The target is the 4-fold beta flower domain-containing protein from Anaerovorax sp. IOR16.

Target sequence: MTKLWTWSGKFFGYRDGDNLWTYTGNHIGKLKGDIVFDKTGMYIGEIKSEKRLIFHMSHINRTLSPFSPHPRRATISRYSDYPGYAMYAGYKDFDYKKYLE

Starting nanobody, numbered sequentially like the target: QVQLVESGGGLVQTGDSLRLSCAASGRTFSTYAMGWFRQAPGKERELVAAINSNGRNTYYADFAKGRFTISRDNAKNMLYLRMSSLKPEDTAVYYCAAIDPSGKGDDDTGFTYWGQGTQVTVSS

Predicted structure:
């Protein structure tokens, strides 16, 4: 399992194989390589710099086949936040709030 | 390539709603991801919302969540921004923009094609 933070440094959850989990135990995404898709198959972001989630505006058209989320897992300990990185042109931070509430 | 023309701006009061429209001409509107940007005087242009080519995927800036809705009608080659609960802080020129399918855009936004903008002014 690889722990993941947003580009702004908020602890989000982890990658387990090709699946993205929140630290609260929700299966919110499937990965193809480092590209993250939600259950409807819509692009929601990608992993950049090994463990940071980010949104690349020009990739918003990418799609994958829809999937059924796995059952909820137990909540894991919330790790400390990291400092944010400077934003690149054409990118925005991962929209993490809708998955953690 | 695509040409974009915004309309629907104007003077409104705090709390009002307004719908902006963007008419696209040229080939293959349905292949472009689209977005709305705004620029207030003395500020940098900022993303309001983006939508993918088939309309099923959207991204909203934090200030727009819960108040603004981006949508598109590919049959009519139209992009829309419905703005509700408008505030004086929303006063800006609003721009329609498109992402080149090749992925090349300007350095700040990733969008290639831009409209001329429509002014929205929200009075207190």
């Amino acid at each position: 399992m690889t722990k993941l933070w947003t580009w702004s440094g908020k602890f989000f959850g982890y990658r387990d194989g090709d699946n993205l989990w929140t630290y609260t135990g929700n299966h919110i995404g499937k990965l193809k390589g480092d590209i993250v898709f939600d259950k409807t198959g819509m692009y929601i972001g990608e992993i950049k710099s090994e463990k940071r989630l980010i949104f690349h505006m020009s990739h918003i058209n990418r799609t994958l086949s829809p999937f059924s989320p796995h059952p909820r897992r137990a909540t894991i300990s919330r790790y400390s936040d990291y400092p944010g990185y400077a934003m690149y042109a054409g990118y925005k931070d991962f929209d993490y709030k809708k998955y953690l509430e | 390539q695509v040409q974009l023309v915004e309309s629907g701006g104007g003077l409104v009061q705090t709390g009002d709603s307004l719908r902006l429209s963007c008419a696209a001409s040229g080939r293959t509107f349905s292949t472009y991801a689209m977005g709305w940007f705004r620029q207030a005087p003395g500020k940098e242009r900022e993303l309001v919302a983006a939508i993918n080519s088939n309309g099923r995927n959207t991204y909203y800036a934090d200030f727009a969540k819960g108040r603004f809705t981006i949508s598109r009608d590919n049959a009519k080659n139209m992009l829309y921004l419905r703005m509700s609960s408008l505030k004086p802080e929303d006063t800006a020129v609003y721009y329609c923009a498109a992402i080149d399918p090749s992925g090349k855009g300007d350095d700040d936004t990733g969008f290639t094609y831009w409209g001329q903008g429509t002014q929205v002014t929200v009075s207190s």

Every structure and outcome here is a computed prediction about the interface, not a measurement.

We begin with A33L, Y59V, I99T and F111I. The binder's Y59, in CDR2, packs against target F55 and K92 and hydrogen bonds to the backbone of D93. In CDR3, I99 and F111 rest on target S58 and M57, while A33 in CDR1 grazes I60 and N61. This mutant should bind far less avidly than our reference, the starting design. No reliable pose emerges. Shrinking several packing side chains at once may remove too much support.

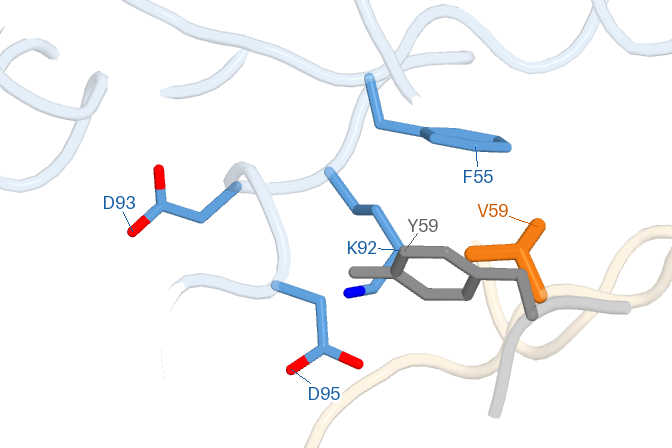
Y59V beside target F55, K92, D93 and D95, with the old side chain gray, the new one orange and target residues blue. Throughout, dashed lines are the polar contacts of just the one model drawn; only those that persist from model to model count as bonds in the text.

Next come N57F and Y59Q. The binder's N57, in CDR2, lies against target M42 and I60 and hydrogen bonds to the backbone at Y43 and I60; Y59 covers F55 and K92. The mutant is predicted to perform much worse than the reference. Its placement is uncertain, and with both positions losing their original contacts, we cannot single out either.

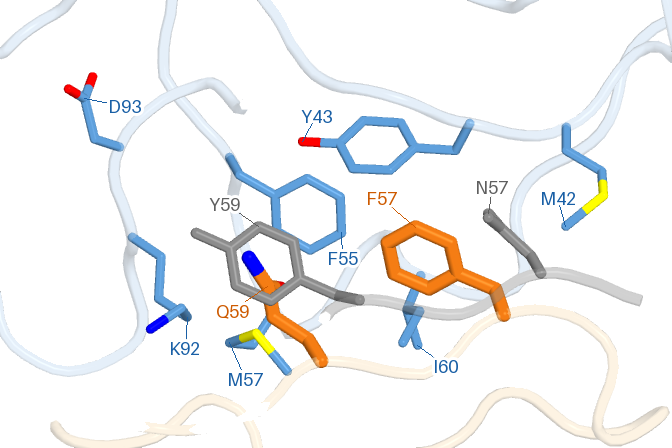
N57F and Y59Q among target M42, Y43, F55, I60, K92 and D93.

Now take S53R, R56K, N57D and G103Y. Binder S53 hydrogen bonds to target N61, N57 sits on M42 and I60, and R56 and G103 only brush M42 and S58. In the predicted ranking, this set falls far below the reference, with no convincing pose. A charged aspartate may be unwelcome against methionine and isoleucine, though the other mutations could also contribute.

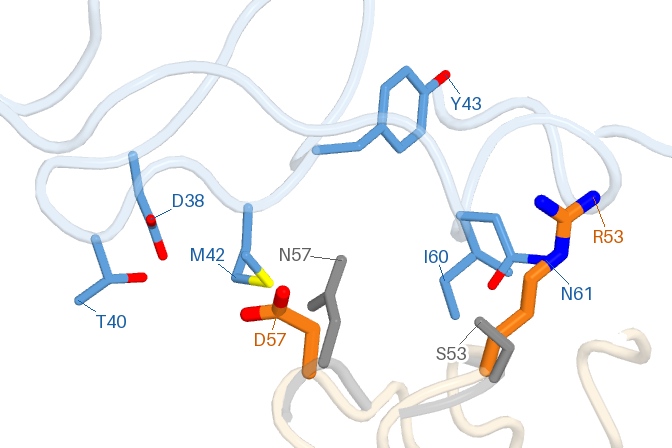
N57D and S53R, laid onto the reference pose, near target M42, Y43, I60 and N61.

What about A33I with Y59H? The alanine hardly reaches target I60 and N61, and the tyrosine bonds to the D93 backbone. My read of the prediction is a large loss in affinity. I33 gains packing on target S58, I60 and N61, but binder N57 loses its packing on I60. H59 still covers F55 and K92, yet the bond to D93 is gone, perhaps because histidine cannot reach as far as tyrosine's hydroxyl.

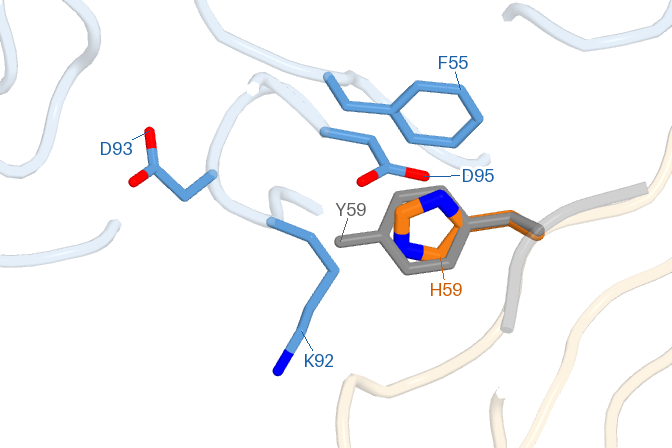
Y59H with target F55, K92, D93 and D95.

We turn to N52Y and D108W. Binder N52, in CDR2, nestles against target I60 and N61, while D108, in CDR3, skims A89 and G90. We expect this binder to hold the target much less avidly than the reference. The model cannot place it reliably; one or both rings may be too bulky.

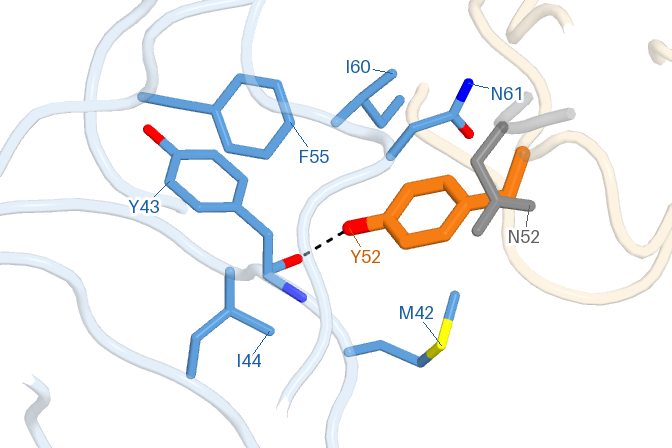
N52Y near target M42, F55, I60 and N61.

The next mutant combines I51G, S53G, Y59R and D107E. Binder I51 and D107 have only glancing contact with target I60 and A89, whereas S53 bonds to N61 and Y59 to D93. Its computed performance is far poorer than the reference's, and the pose is unresolved. The glycines may loosen CDR2, and arginine would bring positive charge beside target K92.

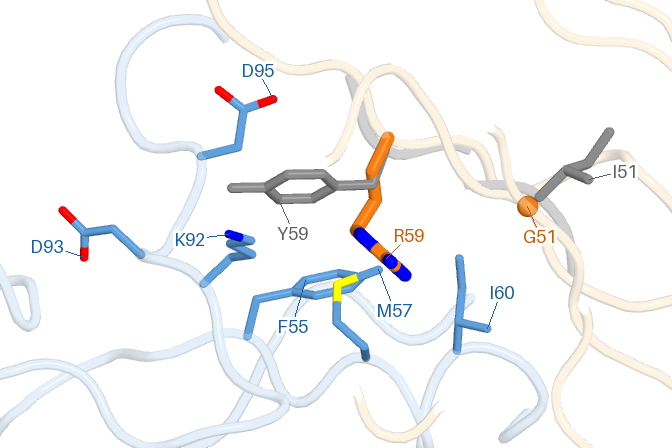
Y59R and I51G, overlaid on the reference pose, with target F55, I60, K92 and D93.

Here is Y59H again, paired with D107M. The tyrosine links to the target's D93 backbone, and the aspartate just brushes A89. The pair is predicted to trail the reference by a wide margin. M107 remains marginal, and H59 again keeps its packing but drops the hydrogen bond. That repetition strengthens the suspicion that the hydroxyl matters.

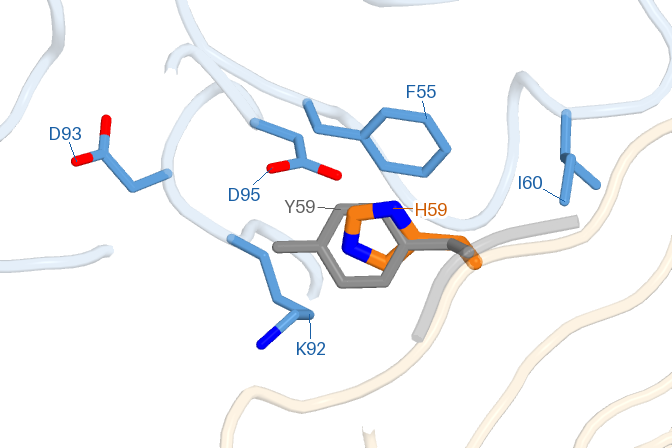
Y59H alongside target F55, I60, K92 and D93.

Now consider R56G and Y59W, replacing an arginine at the edge of target M42 and the tyrosine that spans F55, K92 and D93. The model suggests a steep drop in affinity. G56 stays peripheral. W59 packs on F55 and K92 and reaches target M57, but misses the D93 bond, and binder F111 loses its packing on M57. A larger ring apparently does not substitute for the hydroxyl.

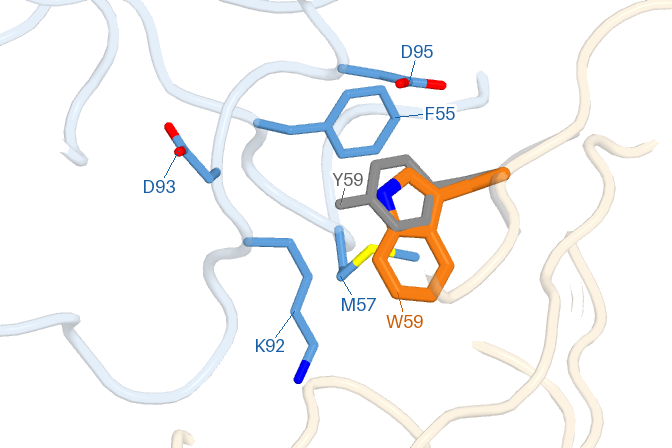
Y59W against target F55, M57, K92 and D93.

Then we have T28S, D100S, D108G and T112D. Of these binder positions, only D108 has even light steady contact, with target A89 and G90. This mutant should bind about as avidly as the reference, which we keep. G108 grazes target H56 and A89, and the others remain out of steady contact, probably explaining the indifference.

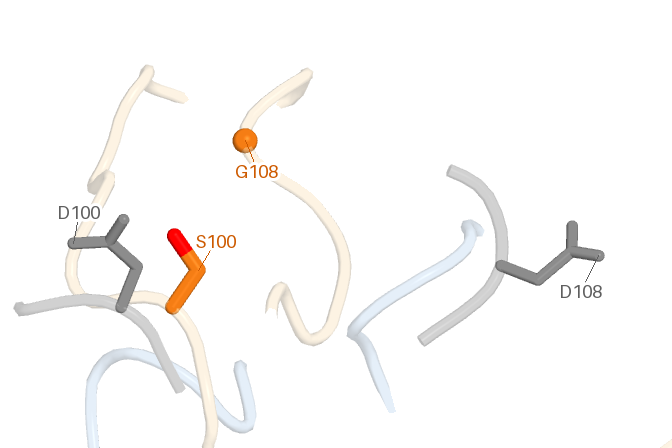
D108G and D100S, with the old binder laid onto the new pose and no target residue close enough to draw.

Next are S53L and G103I. The serine hydrogen bonds to target N61 through both backbone and side chain; the glycine, in CDR3, barely meets S58. The mutant is predicted to perform better and becomes our reference. L53 keeps the backbone bond and packs against N61, while I103 makes no steady contact. Packing may compensate for the lost hydroxyl, or isoleucine may shape CDR3; we cannot separate them.

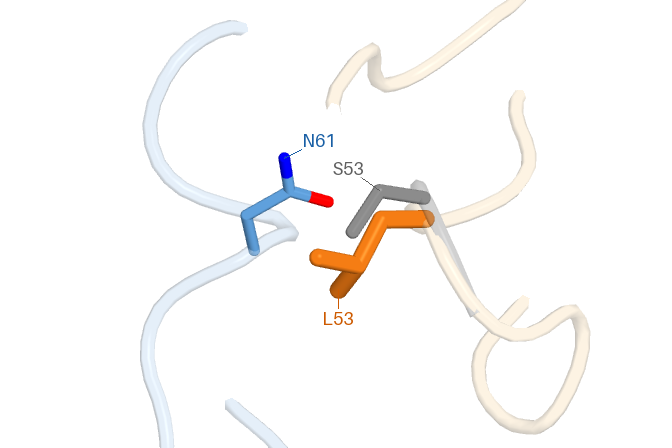
S53L next to target N61.

On that background come T31Y, Y32L, L53H and R56L. Binder T31 and Y32, in CDR1, skim target N61, L53 packs on it, and R56 now lies against M42. The computed standing is far below the reference. Y31 gains a backbone bond to N61, H53 adds a hydrogen bond there, and L32 remains marginal. L56 largely lets go of M42, which may contribute, but these contacts hardly explain so large a fall.

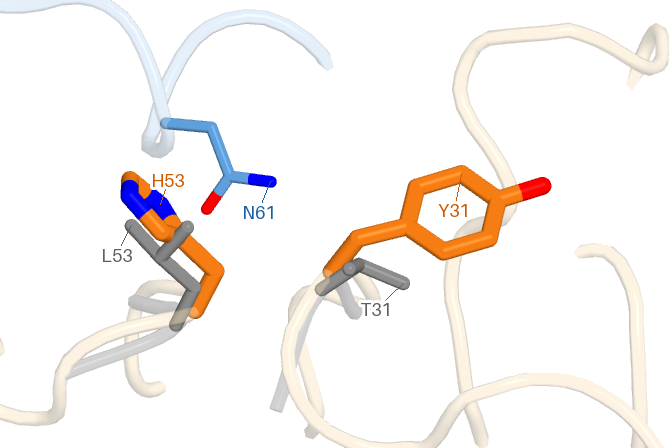
L53H and T31Y around target N61.

Now take L53K, Y59K, D108L and T109I. Binder L53 meets target N61, and Y59 covers F55 and K92. In this reference D108 shares a backbone-to-backbone hydrogen bond with G90, and T109 grazes M57 and G90. I read the prediction as a severe loss of affinity. There is no dependable pose. Losing the tyrosine, with a lysine placed near target K92, is one plausible cause.

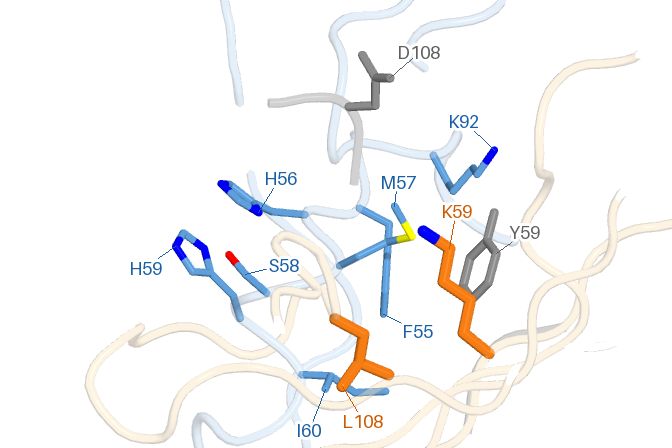
Y59K and D108L, superimposed on the reference pose, near target F55, M57, I60 and K92.

We move to I51L, N52G, T58S and T109S. Binder N52 packs on target I60 and N61; I51 and T58 brush I60, and T109 brushes M57 and G90. This binder should grip much less avidly than the reference. G52 retains only faint contact, S58 drifts out of steady contact, and L51 and S109 behave like their predecessors. Removing the asparagine's packing seems the likeliest cost.

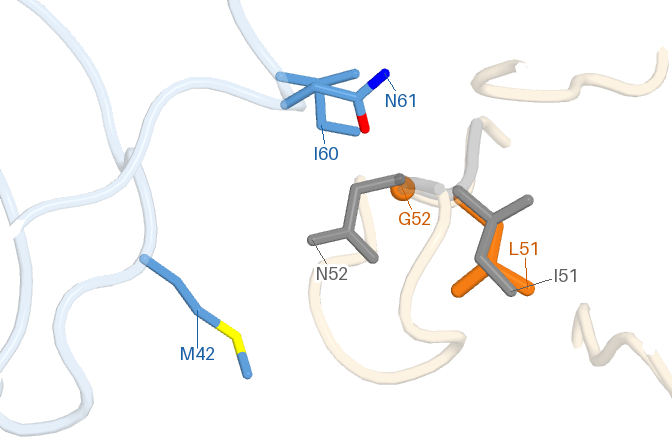
N52G and I51L facing target M42, I60 and N61.

What happens with N57G and D108W? Binder N57 packs on target M42 and I60 and bonds to the Y43 backbone, while D108 bonds to G90. The mutant is modelled as performing far worse than the reference, without a trustworthy pose. Glycine would leave M42 and I60 less covered, and tryptophan at 108 again accompanies a steep decline, so either could be responsible.

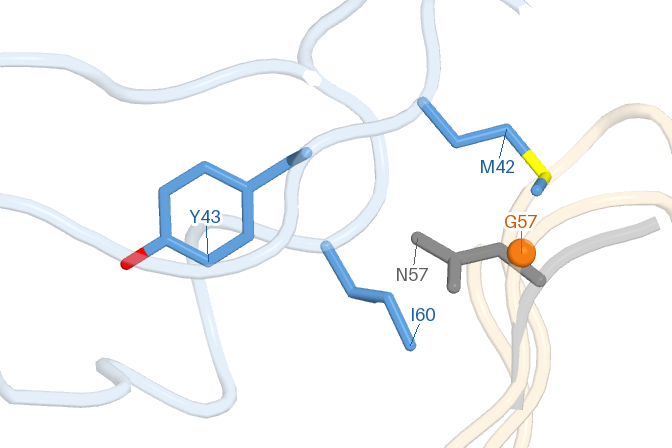
N57G beside target M42, Y43 and I60.

Next we pair T58M with D108G. The binder's threonine, in CDR2, only skims target I60, and its aspartate makes that backbone bond to G90. This pair is predicted to outrank the reference and takes its place. M58 has no steady contact, and G108 gives up the bond, merely grazing A89 and G90. The contacts do not explain the gain, and D108G appeared earlier in a neutral mutant.

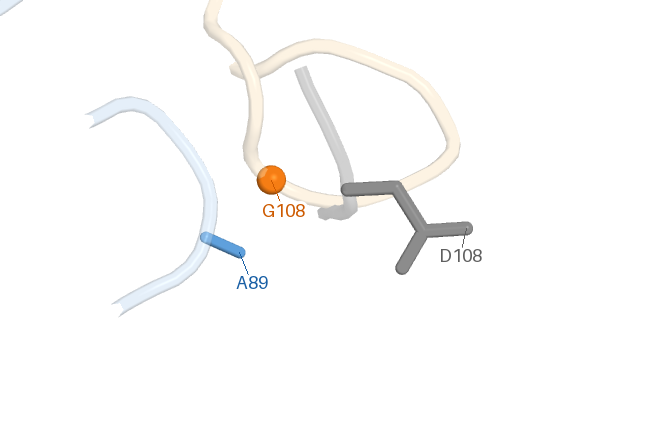
D108G near target A89.

Now come L53S, N57Y, I99L and T109S. Binder L53 rests on target N61, and N57 lies on M42 and I60 while bonding to Y43. I99 packs on target S58, and T109 brushes M57 and G90. My read is a predicted gain in affinity, making this the reference. S53 restores the side-chain bond to N61, L99 and S109 keep their predecessors' contacts, and binder R56 packs on M42. Y57 gives up the Y43 bond but spreads across target M42, I44, F55 and I60. Covering that hydrophobic patch plausibly helps, although no mutant isolates it. Phenylalanine here fared badly, but it came with the loss of Y59.

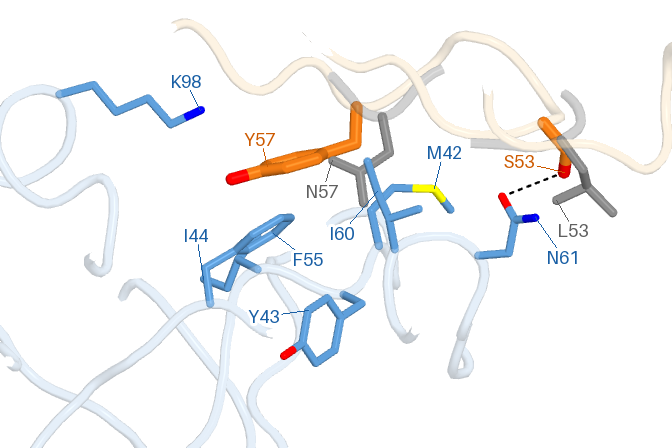
N57Y and L53S amid target M42, Y43, I44, F55, I60 and N61.

That mutant is the best overall, predicted to be far better than the start, with a confidently modelled interface. It carries N57Y, T58M, I99L, G103I, D108G and T109S.

Final sequence: QVQLVESGGGLVQTGDSLRLSCAASGRTFSTYAMGWFRQAPGKERELVAAINSNGRYMYYADFAKGRFTISRDNAKNMLYLRMSSLKPEDTAVYYCAALDPSIKGDDGSGFTYWGQGTQVTVSS

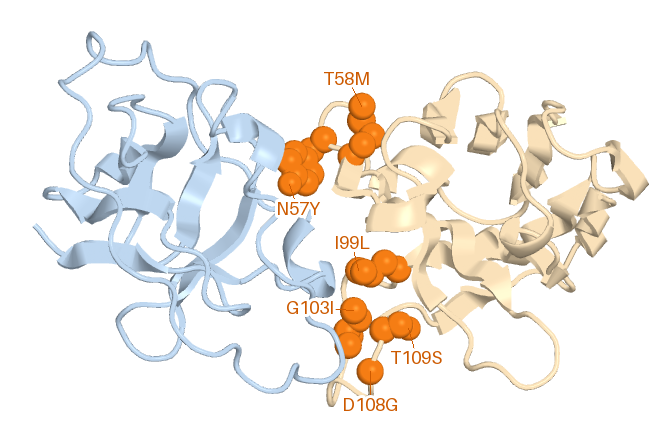
The final complex, with the target pale blue, the binder pale orange and side chains that differ from the start as orange spheres.

So what does this target want? The predictions favor an interface centered on CDR2. Keep tyrosine at binder position 59, its ring against target F55 and K92 and its hydroxyl available to the D93 backbone. Every mutant replacing it fared much worse, though each carried other mutations. They also favor tyrosine at 57 over the target's hydrophobic patch, asparagine at 52 against I60, and serine or leucine at 53 beside N61. Around that core, binder R56 rests on target M42, an aliphatic side chain at 99 on S58, and F111 on M57. The framework contributes too, with L47 against target K92 and K65 forming a salt bridge to D95.

With the caution that mutations came in groups, the predictions argue against glycine at binder positions 52, 53 and 57, charged residues at 53, 57 and 59, and bulky side chains at 52 and 108.